# Nanobody replacements against ribonuclease P protein

The target is the ribonuclease P protein component of a Gammaproteobacteria bacterium.

Target sequence: MVAEWSFPRTRKLRKPDEFGRVYRDNQHRVRGQYFTVLAFSRFREVDNNCAGDTIRQSIGVTRLGVVVSKKVSKLAVQRNRIKRLIRESFRHQDFLPKGVDFVVIAKPKASQASNEQLVKELTDLWKKVHRRCATYSSP

Starting nanobody, numbered sequentially like the target: QVQLVESGGGLVQAGGSLRLSCAASGSFGDDLYMGWYRQAPGKQRELVAAIFGLDLTEYADSVKGRFTLSRDNAKNTVYLQMNSLKPEDTAVYYCNVHSDRSYWGQGTQVTVSS

Folding the sequences together gives this model.
Amino acid sequence: MVAEWSFPRTRKLRKPDEFGRVYRDNQHRVRGQYFTVLAFSRFREVDNNCAGDTIRQSIGVTRLGVVVSKKVSKLAVQRNRIKRLIRESFRHQDFLPKGVDFVVIAKPKASQASNEQLVKELTDLWKKVHRRCATYSSP
Amino acid sequence: QVQLVESGGGLVQAGGSLRLSCAASGSFGDDLYMGWYRQAPGKQRELVAAIFGLDLTEYADSVKGRFTLSRDNAKNTVYLQMNSLKPEDTAVYYCNVHSDRSYWGQGTQVTVSS
Repeated sequence: MVAEWSFPRTRKLRKPDEFGRVYRDNQHRVRGQYFTVLAFSRFREVDNNCAGDTIRQSIGVTRLGVVVSKKVSKLAVQRNRIKRLIRESFRHQDFLPKGVDFVVIAKPKASQASNEQLVKELTDLWKKVHRRCATYSSP
Repeated sequence: QVQLVESGGGLVQAGGSLRLSCAASGSFGDDLYMGWYRQAPGKQRELVAAIFGLDLTEYADSVKGRFTLSRDNAKNTVYLQMNSLKPEDTAVYYCNVHSDRSYWGQGTQVTVSS
């Protein structure tokens, strides 16, 4: 039984400079009708002491930033509904790459969509961005 | 293709004000990042201020409280209002727009005399 442990629920992007880093430096961007997902993989070079060479290694925990502005809805209850669906969809991912900052940006159309429509698209977008992160950070 | 038009630089005495503008042409999504960097002679280019998403902003610590960034979404234009200018603000200011890649303006000189 694999425990649901891969990412603490309290790991959020909070500071504007953290969001700004993802907006300007992301390696992967996937867009849908209701959302855009940006992914910024963090790496550092480390010495491979056994081989004496330098390799890139993902560092830190994976984090999530959520952007649902008042242009999506002026109603706080609606913005909170969309934020909750985004966070819930993130937690349902079976396996996430380590060391990635994700930003999910809601589009104005999201306010008019059903929960089922939003969750379906989020699931599709998480699959797409995960595939791109996997090929980028391979082997 | 994105084209950037910068304006508003010049010479000003310390304590004065300038307003830079940067108009971007092209089609941009909800992931747009727009802002200003500056480079003084002999120094590395540094962030001054940026706006991204609909209303998120970041500022360099050295300009907080003196500079204000705003955006006119209808014109895809950002404005940098620079108040209480100091000689150390003297630099070439570059507009930066990032979406699928980074686009840079040609730069505009700001000179603050004491």

All structures here are computer models, and all binding outcomes are predictions drawn from them, not measurements.

## D31→W, F52→M, L54→E and L56→W

The binder's D31, in CDR1, forms salt bridges with target R29 and R31. In CDR2, F52 rests against target P16, F19, G20 and Y23, L54 against S69 and K71, and L56 against F19. What happens when all four change?

Result: The mutant scores far below the starting design, with no reliable placement on the target. Losing the acid and an aromatic ring may both matter, but their effects cannot be separated.

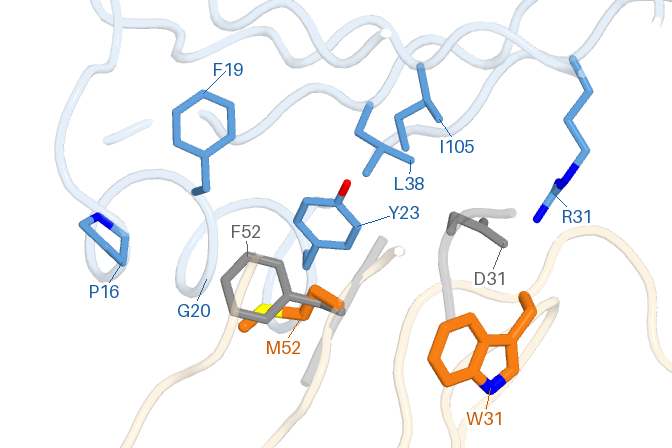
F52→M and D31→W near target F19, Y23 and R31, with old side chains gray, new ones orange and target residues blue. Throughout, dashed lines are the polar contacts of just the one model drawn; the description keeps to bonds found in a majority of the models.

## D30→L, D31→N, L54→I and S99→A

Binder D30 hydrogen-bonds to target T36 and touches I105 and K107. D31 pairs with the target arginines, L54 meets S69 and K71, and the backbone of S99, in CDR3, hydrogen-bonds to R29. How do these replacements fare?

Result: The predicted effect is strongly negative, and the pose is uncertain. Removing neighboring negative charges from a loop facing basic residues is a plausible cause, though not isolated here.

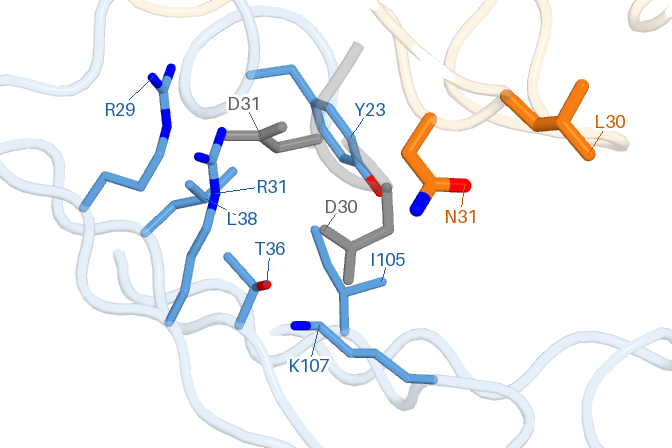
D31→N and D30→L, overlaid on the earlier pose, near target R29, R31, T36 and K107.

## D31→E

Besides its salt bridges, binder D31 lies against target R29 and L38. Does an acid one carbon longer make a difference?

Result: The replacement is predicted to be harmless but no gain, so the starting design remains the running best. E31 still pairs with R29 and R31 and touches L38. The flexible arginines can probably accommodate either length.

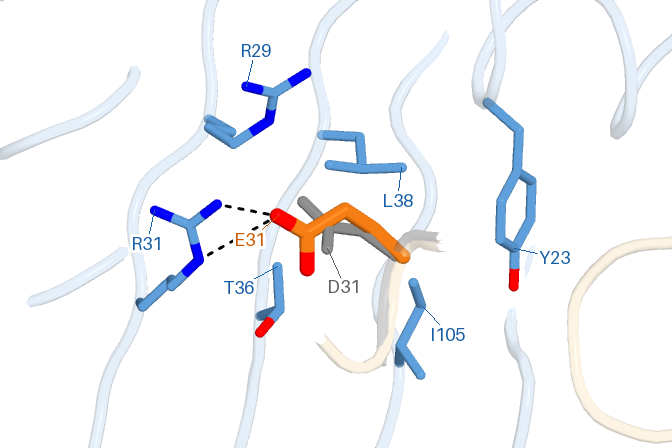
D31→E beside target R29, R31 and L38.

## H98→R

In CDR3, binder H98 leans on target R24 and hydrogen-bonds to its backbone. What does arginine do here?

Result: This mutant comes out far ahead in the prediction and becomes the running best. R98 keeps the R24 contacts and also hydrogen-bonds to the backbone of target N26. Arginine's reach and hydrogen-bond donors suit backbone carbonyls. That advantage apparently outweighs both the nearby positive charge of target R29 and the loss of binder E58's salt bridge with R24.

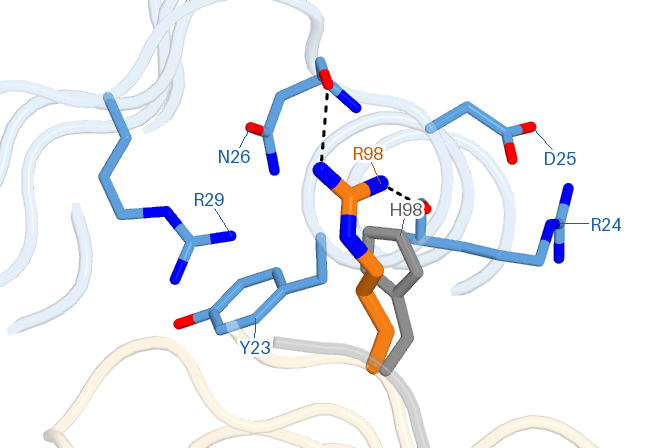
H98→R beside target R24, N26 and R29.

## D31→V

With R98 in place, binder D31 still pairs with target R29 and R31 and touches T36 and L38. Can a small hydrophobic side chain serve instead?

Result: Valine is predicted to be very harmful, and the model finds no dependable pose. Since glutamate is tolerated and valine cannot form salt bridges, negative charge is probably what this position needs.

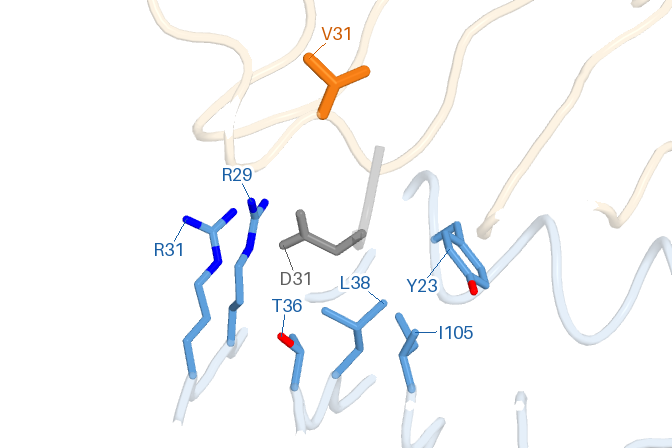
D31→V, overlaid on the earlier pose, near target R29, R31 and L38.

## L32→T

Binder L32, in CDR1, only grazes target Y23. What follows from making it smaller and polar?

Result: The predicted effect is positive, and T32 joins R98 in the running best. Threonine also just brushes Y23, but its neighbors' contacts shift. Binder D31 gains a backbone hydrogen bond to target R29 and leaves L38, while D30 loses T36 and K107. The benefit may come from how the loop settles.

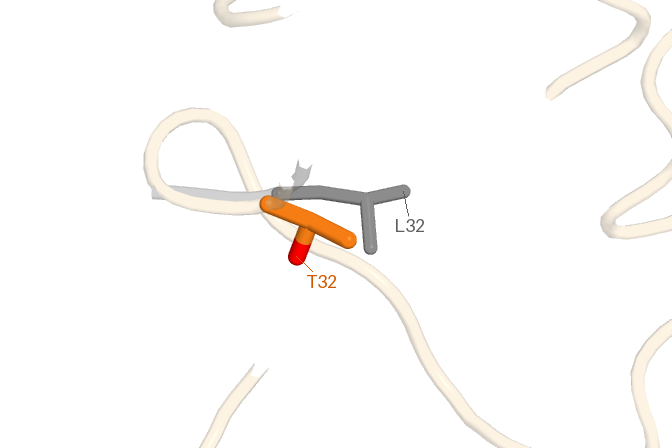
L32→T, with no target residue close enough to draw.

## E58→Q

Binder E58, in CDR2, now sits against target D17, another acid. Does removing its charge matter?

Result: The mutant scores about level with the running best and is not kept. Q58 touches D17 just as glutamate does, suggesting that any repulsion here is minor.

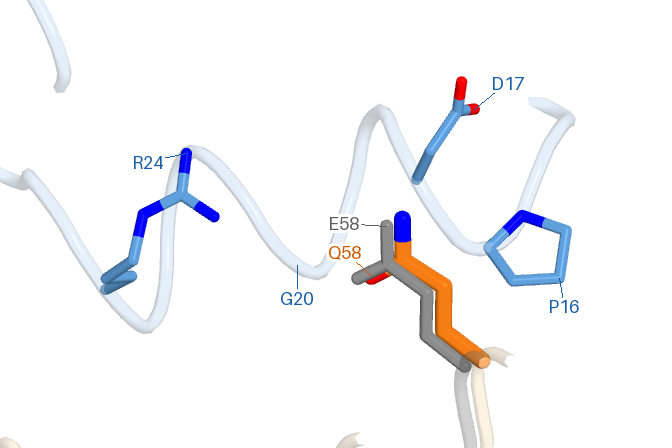
E58→Q near target D17 and R24.

## T32→P

Binder T32 makes only marginal contact with target Y23. How does the loop respond to proline?

Result: The mutant falls far behind in the prediction. P32 has no lasting target contact, and binder D31 loses its salt bridges with target R29 and R31 and its contact with T36. Proline restricts backbone angles, so it probably pulls the neighboring acid out of position.

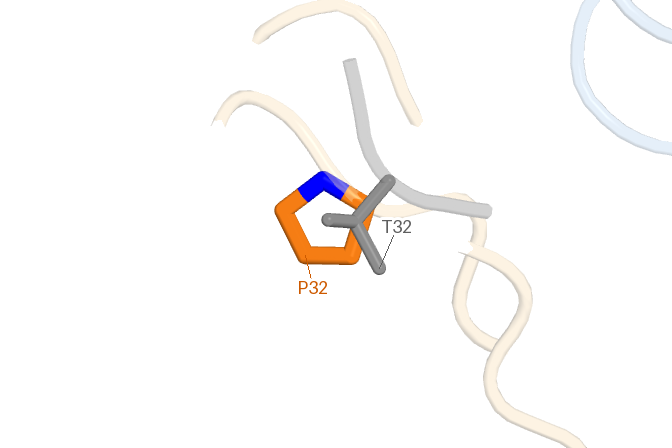
T32→P, with no target residue within drawing range.

## F52→W

Binder F52 lies on a helical patch formed by target F19, G20 and Y23. Glycine's lack of a side chain lets a flat ring approach closely. How does a larger ring compare?

Result: Tryptophan scores below phenylalanine. W52 keeps G20 and Y23 but trades F19 for P16. Binder Y33 loses G20 and its hydrogen bond to R24, and E58 leaves D17, although D31 gains a hydrogen bond to T36. The extra bulk likely disturbs how rings 52 and 33 share the helix.

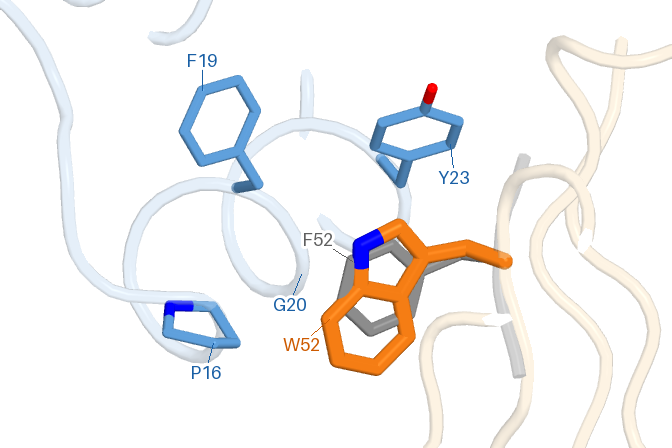
F52→W against target P16, F19, G20 and Y23.

## D31→F, Y33→E, L54→N and L56→Y

Binder D31 holds target R29 and R31, while Y33 covers G20, Y23 and R24 and hydrogen-bonds to R24. L54 touches S69 and K71, and L56 touches F19. What is the combined effect?

Result: The set is predicted to be very harmful, leaving no trustworthy pose. Losing the acid at 31 could be enough, as D31→V suggests, so little can be concluded about the other replacements.

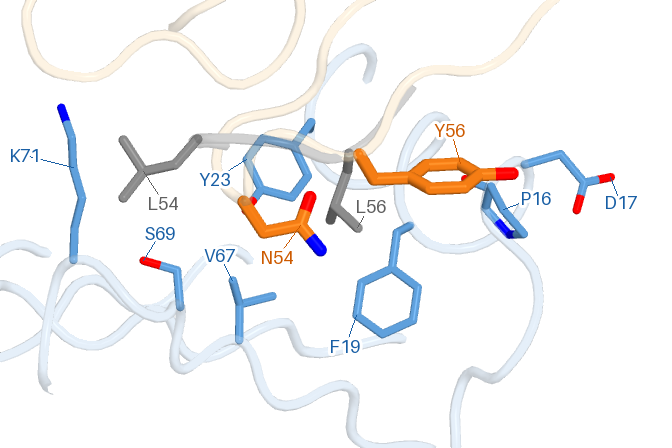
L54→N and L56→Y, overlaid on the earlier pose, near target F19, S69 and K71.

## L56→W

Binder L56 rests against target F19. What happens when an aromatic side chain takes its place?

Result: The predicted effect is negative. W56 settles on G20 and Y23, while binder Y33 loses G20 and its hydrogen bond to R24, and F52 shifts from F19 toward L38. New contacts from binder D30 to K107 and D31 to T36 do not compensate. Tryptophan seems to compete for surface that the existing rings already cover.

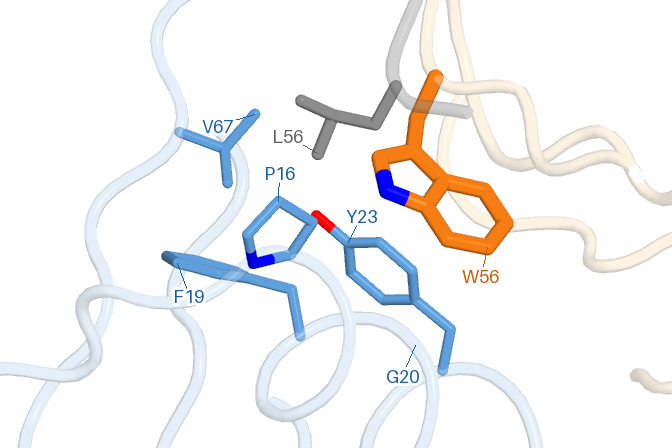
L56→W near target F19, G20 and Y23.

## F52→T, E58→H, R98→Y and D100→W

Binder F52 covers target F19, G20 and Y23, E58 touches D17, and R98 hydrogen-bonds to R24 and N26. D100, in CDR3, has no consistent partner. How does this combination compare with the running best?

Result: It scores far below, and the model cannot place it with confidence. Giving up the ring at 52 or arginine's hydrogen bonds could each contribute, but neither is tested alone.

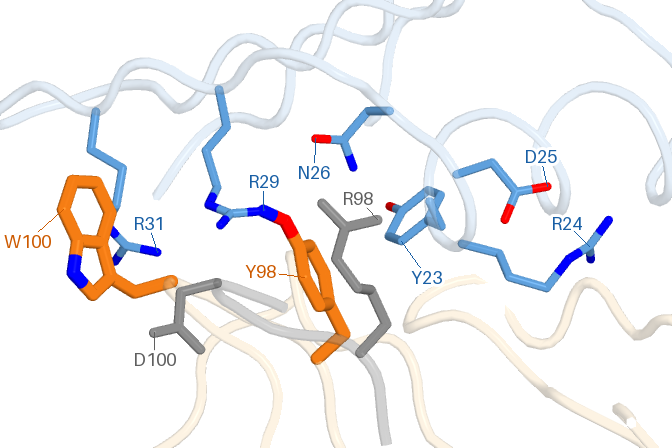
R98→Y and D100→W near target R24, N26, R29 and R31.

## T32→K, F52→N, L54→W and R98→E

Binder T32 skims target Y23, F52 lies on the helix, L54 meets S69 and K71, and R98 bonds to the backbone of R24 and N26. What comes of replacing these together?

Result: The mutant comes out far behind in the prediction, without a convincing pose. Glutamate might seem suited to nearby target R29, but it cannot donate hydrogen bonds to backbone carbonyls. The other replacements may share the blame.

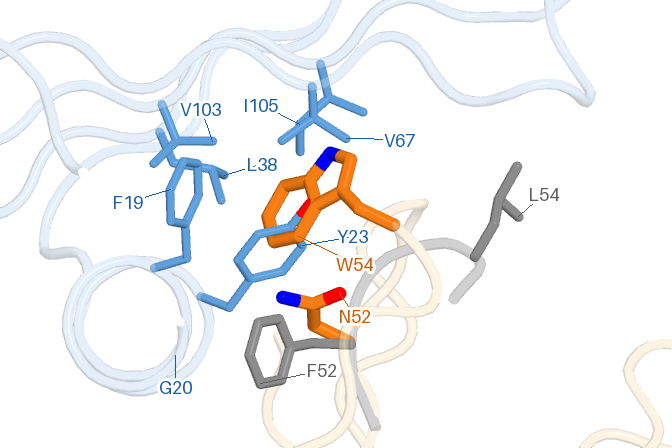
L54→W and F52→N, overlaid on the earlier pose, near target F19, Y23 and V67.

## M34→V, L54→Q, E58→Q and S99→T

Binder M34 makes no regular target contact. L54 touches target S69 and K71, E58 touches D17, and the backbone of S99 hydrogen-bonds to R29. How does this group fare?

Result: Together the replacements are predicted to be helpful, and all four enter the running best. Each position keeps its previous contact pattern, while binder Y33 loses its hydrogen bond to R24, so the contacts do not explain the gain. Glutamine may suit the polar S69 and K71 better than leucine, but no single replacement can take the credit. E58→Q alone makes little difference.

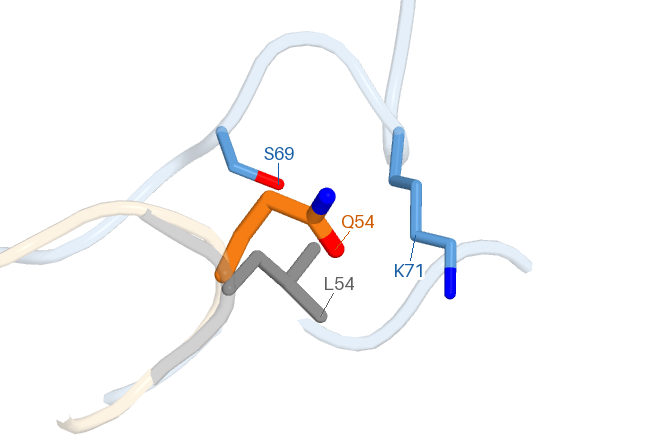
L54→Q beside target S69 and K71.

## G53→F

Binder G53, in CDR2, is just within reach of target Y23. What does adding a ring do?

Result: The predicted effect is strongly negative, and G53 stays. F53 contacts target F19, Y23 and V67, and binder D30 and D31 gain hydrogen bonds, while Q54 loses K71. These contacts hardly explain so large a drop. The loop may need glycine's small size or backbone freedom.

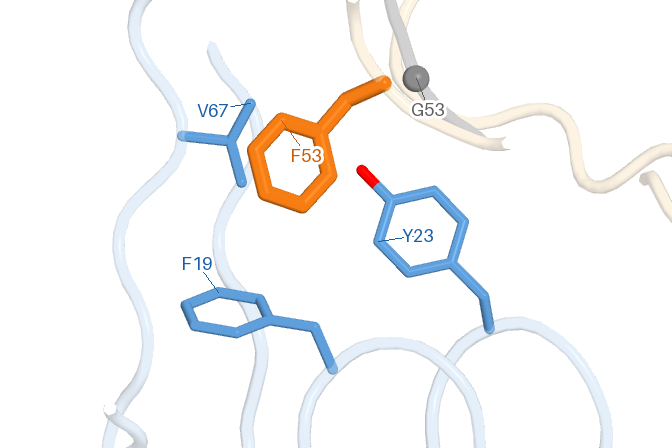
G53→F near target F19, Y23 and V67.

## The resulting design

The best design overall carries L32→T, M34→V, L54→Q, E58→Q, H98→R and S99→T. It comes out far ahead of the start in the prediction, with a confidently modeled interface.

Final sequence: QVQLVESGGGLVQAGGSLRLSCAASGSFGDDTYVGWYRQAPGKQRELVAAIFGQDLTQYADSVKGRFTLSRDNAKNTVYLQMNSLKPEDTAVYYCNVRTDRSYWGQGTQVTVSS

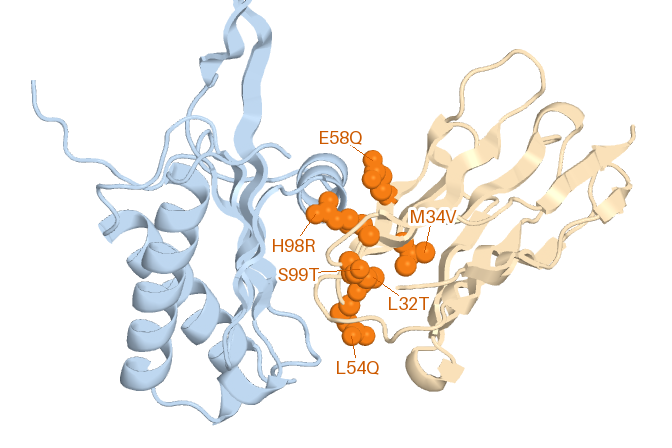
The whole final complex, target pale blue and binder pale orange, with side chains that differ from the start as orange spheres.

## What this target wants from a binder

The predictions favor an acid at binder position 31, aspartate or glutamate, facing target R29 and R31. In the final model, binder D100 pairs with the same arginines. At 98 they favor arginine, which reaches the backbone of target R24 and N26 despite the positive surroundings.

On the target helix around F19, G20 and Y23, the favored design places binder F52 and Y33, and its framework Y37 hydrogen-bonds to target R24. Binder Q54 meets target S69 and K71, Q58 meets D17, and the backbone of T99 bonds to R29, though their individual value is unproven. Threonine is preferred at binder position 32, probably for its effect on the loop.

The predictions argue against removing the charge at binder position 31, putting proline at 32, placing tryptophan at 52 or 56, and replacing G53 with a bulky ring. Extra contacts alone do not make a better predicted binder.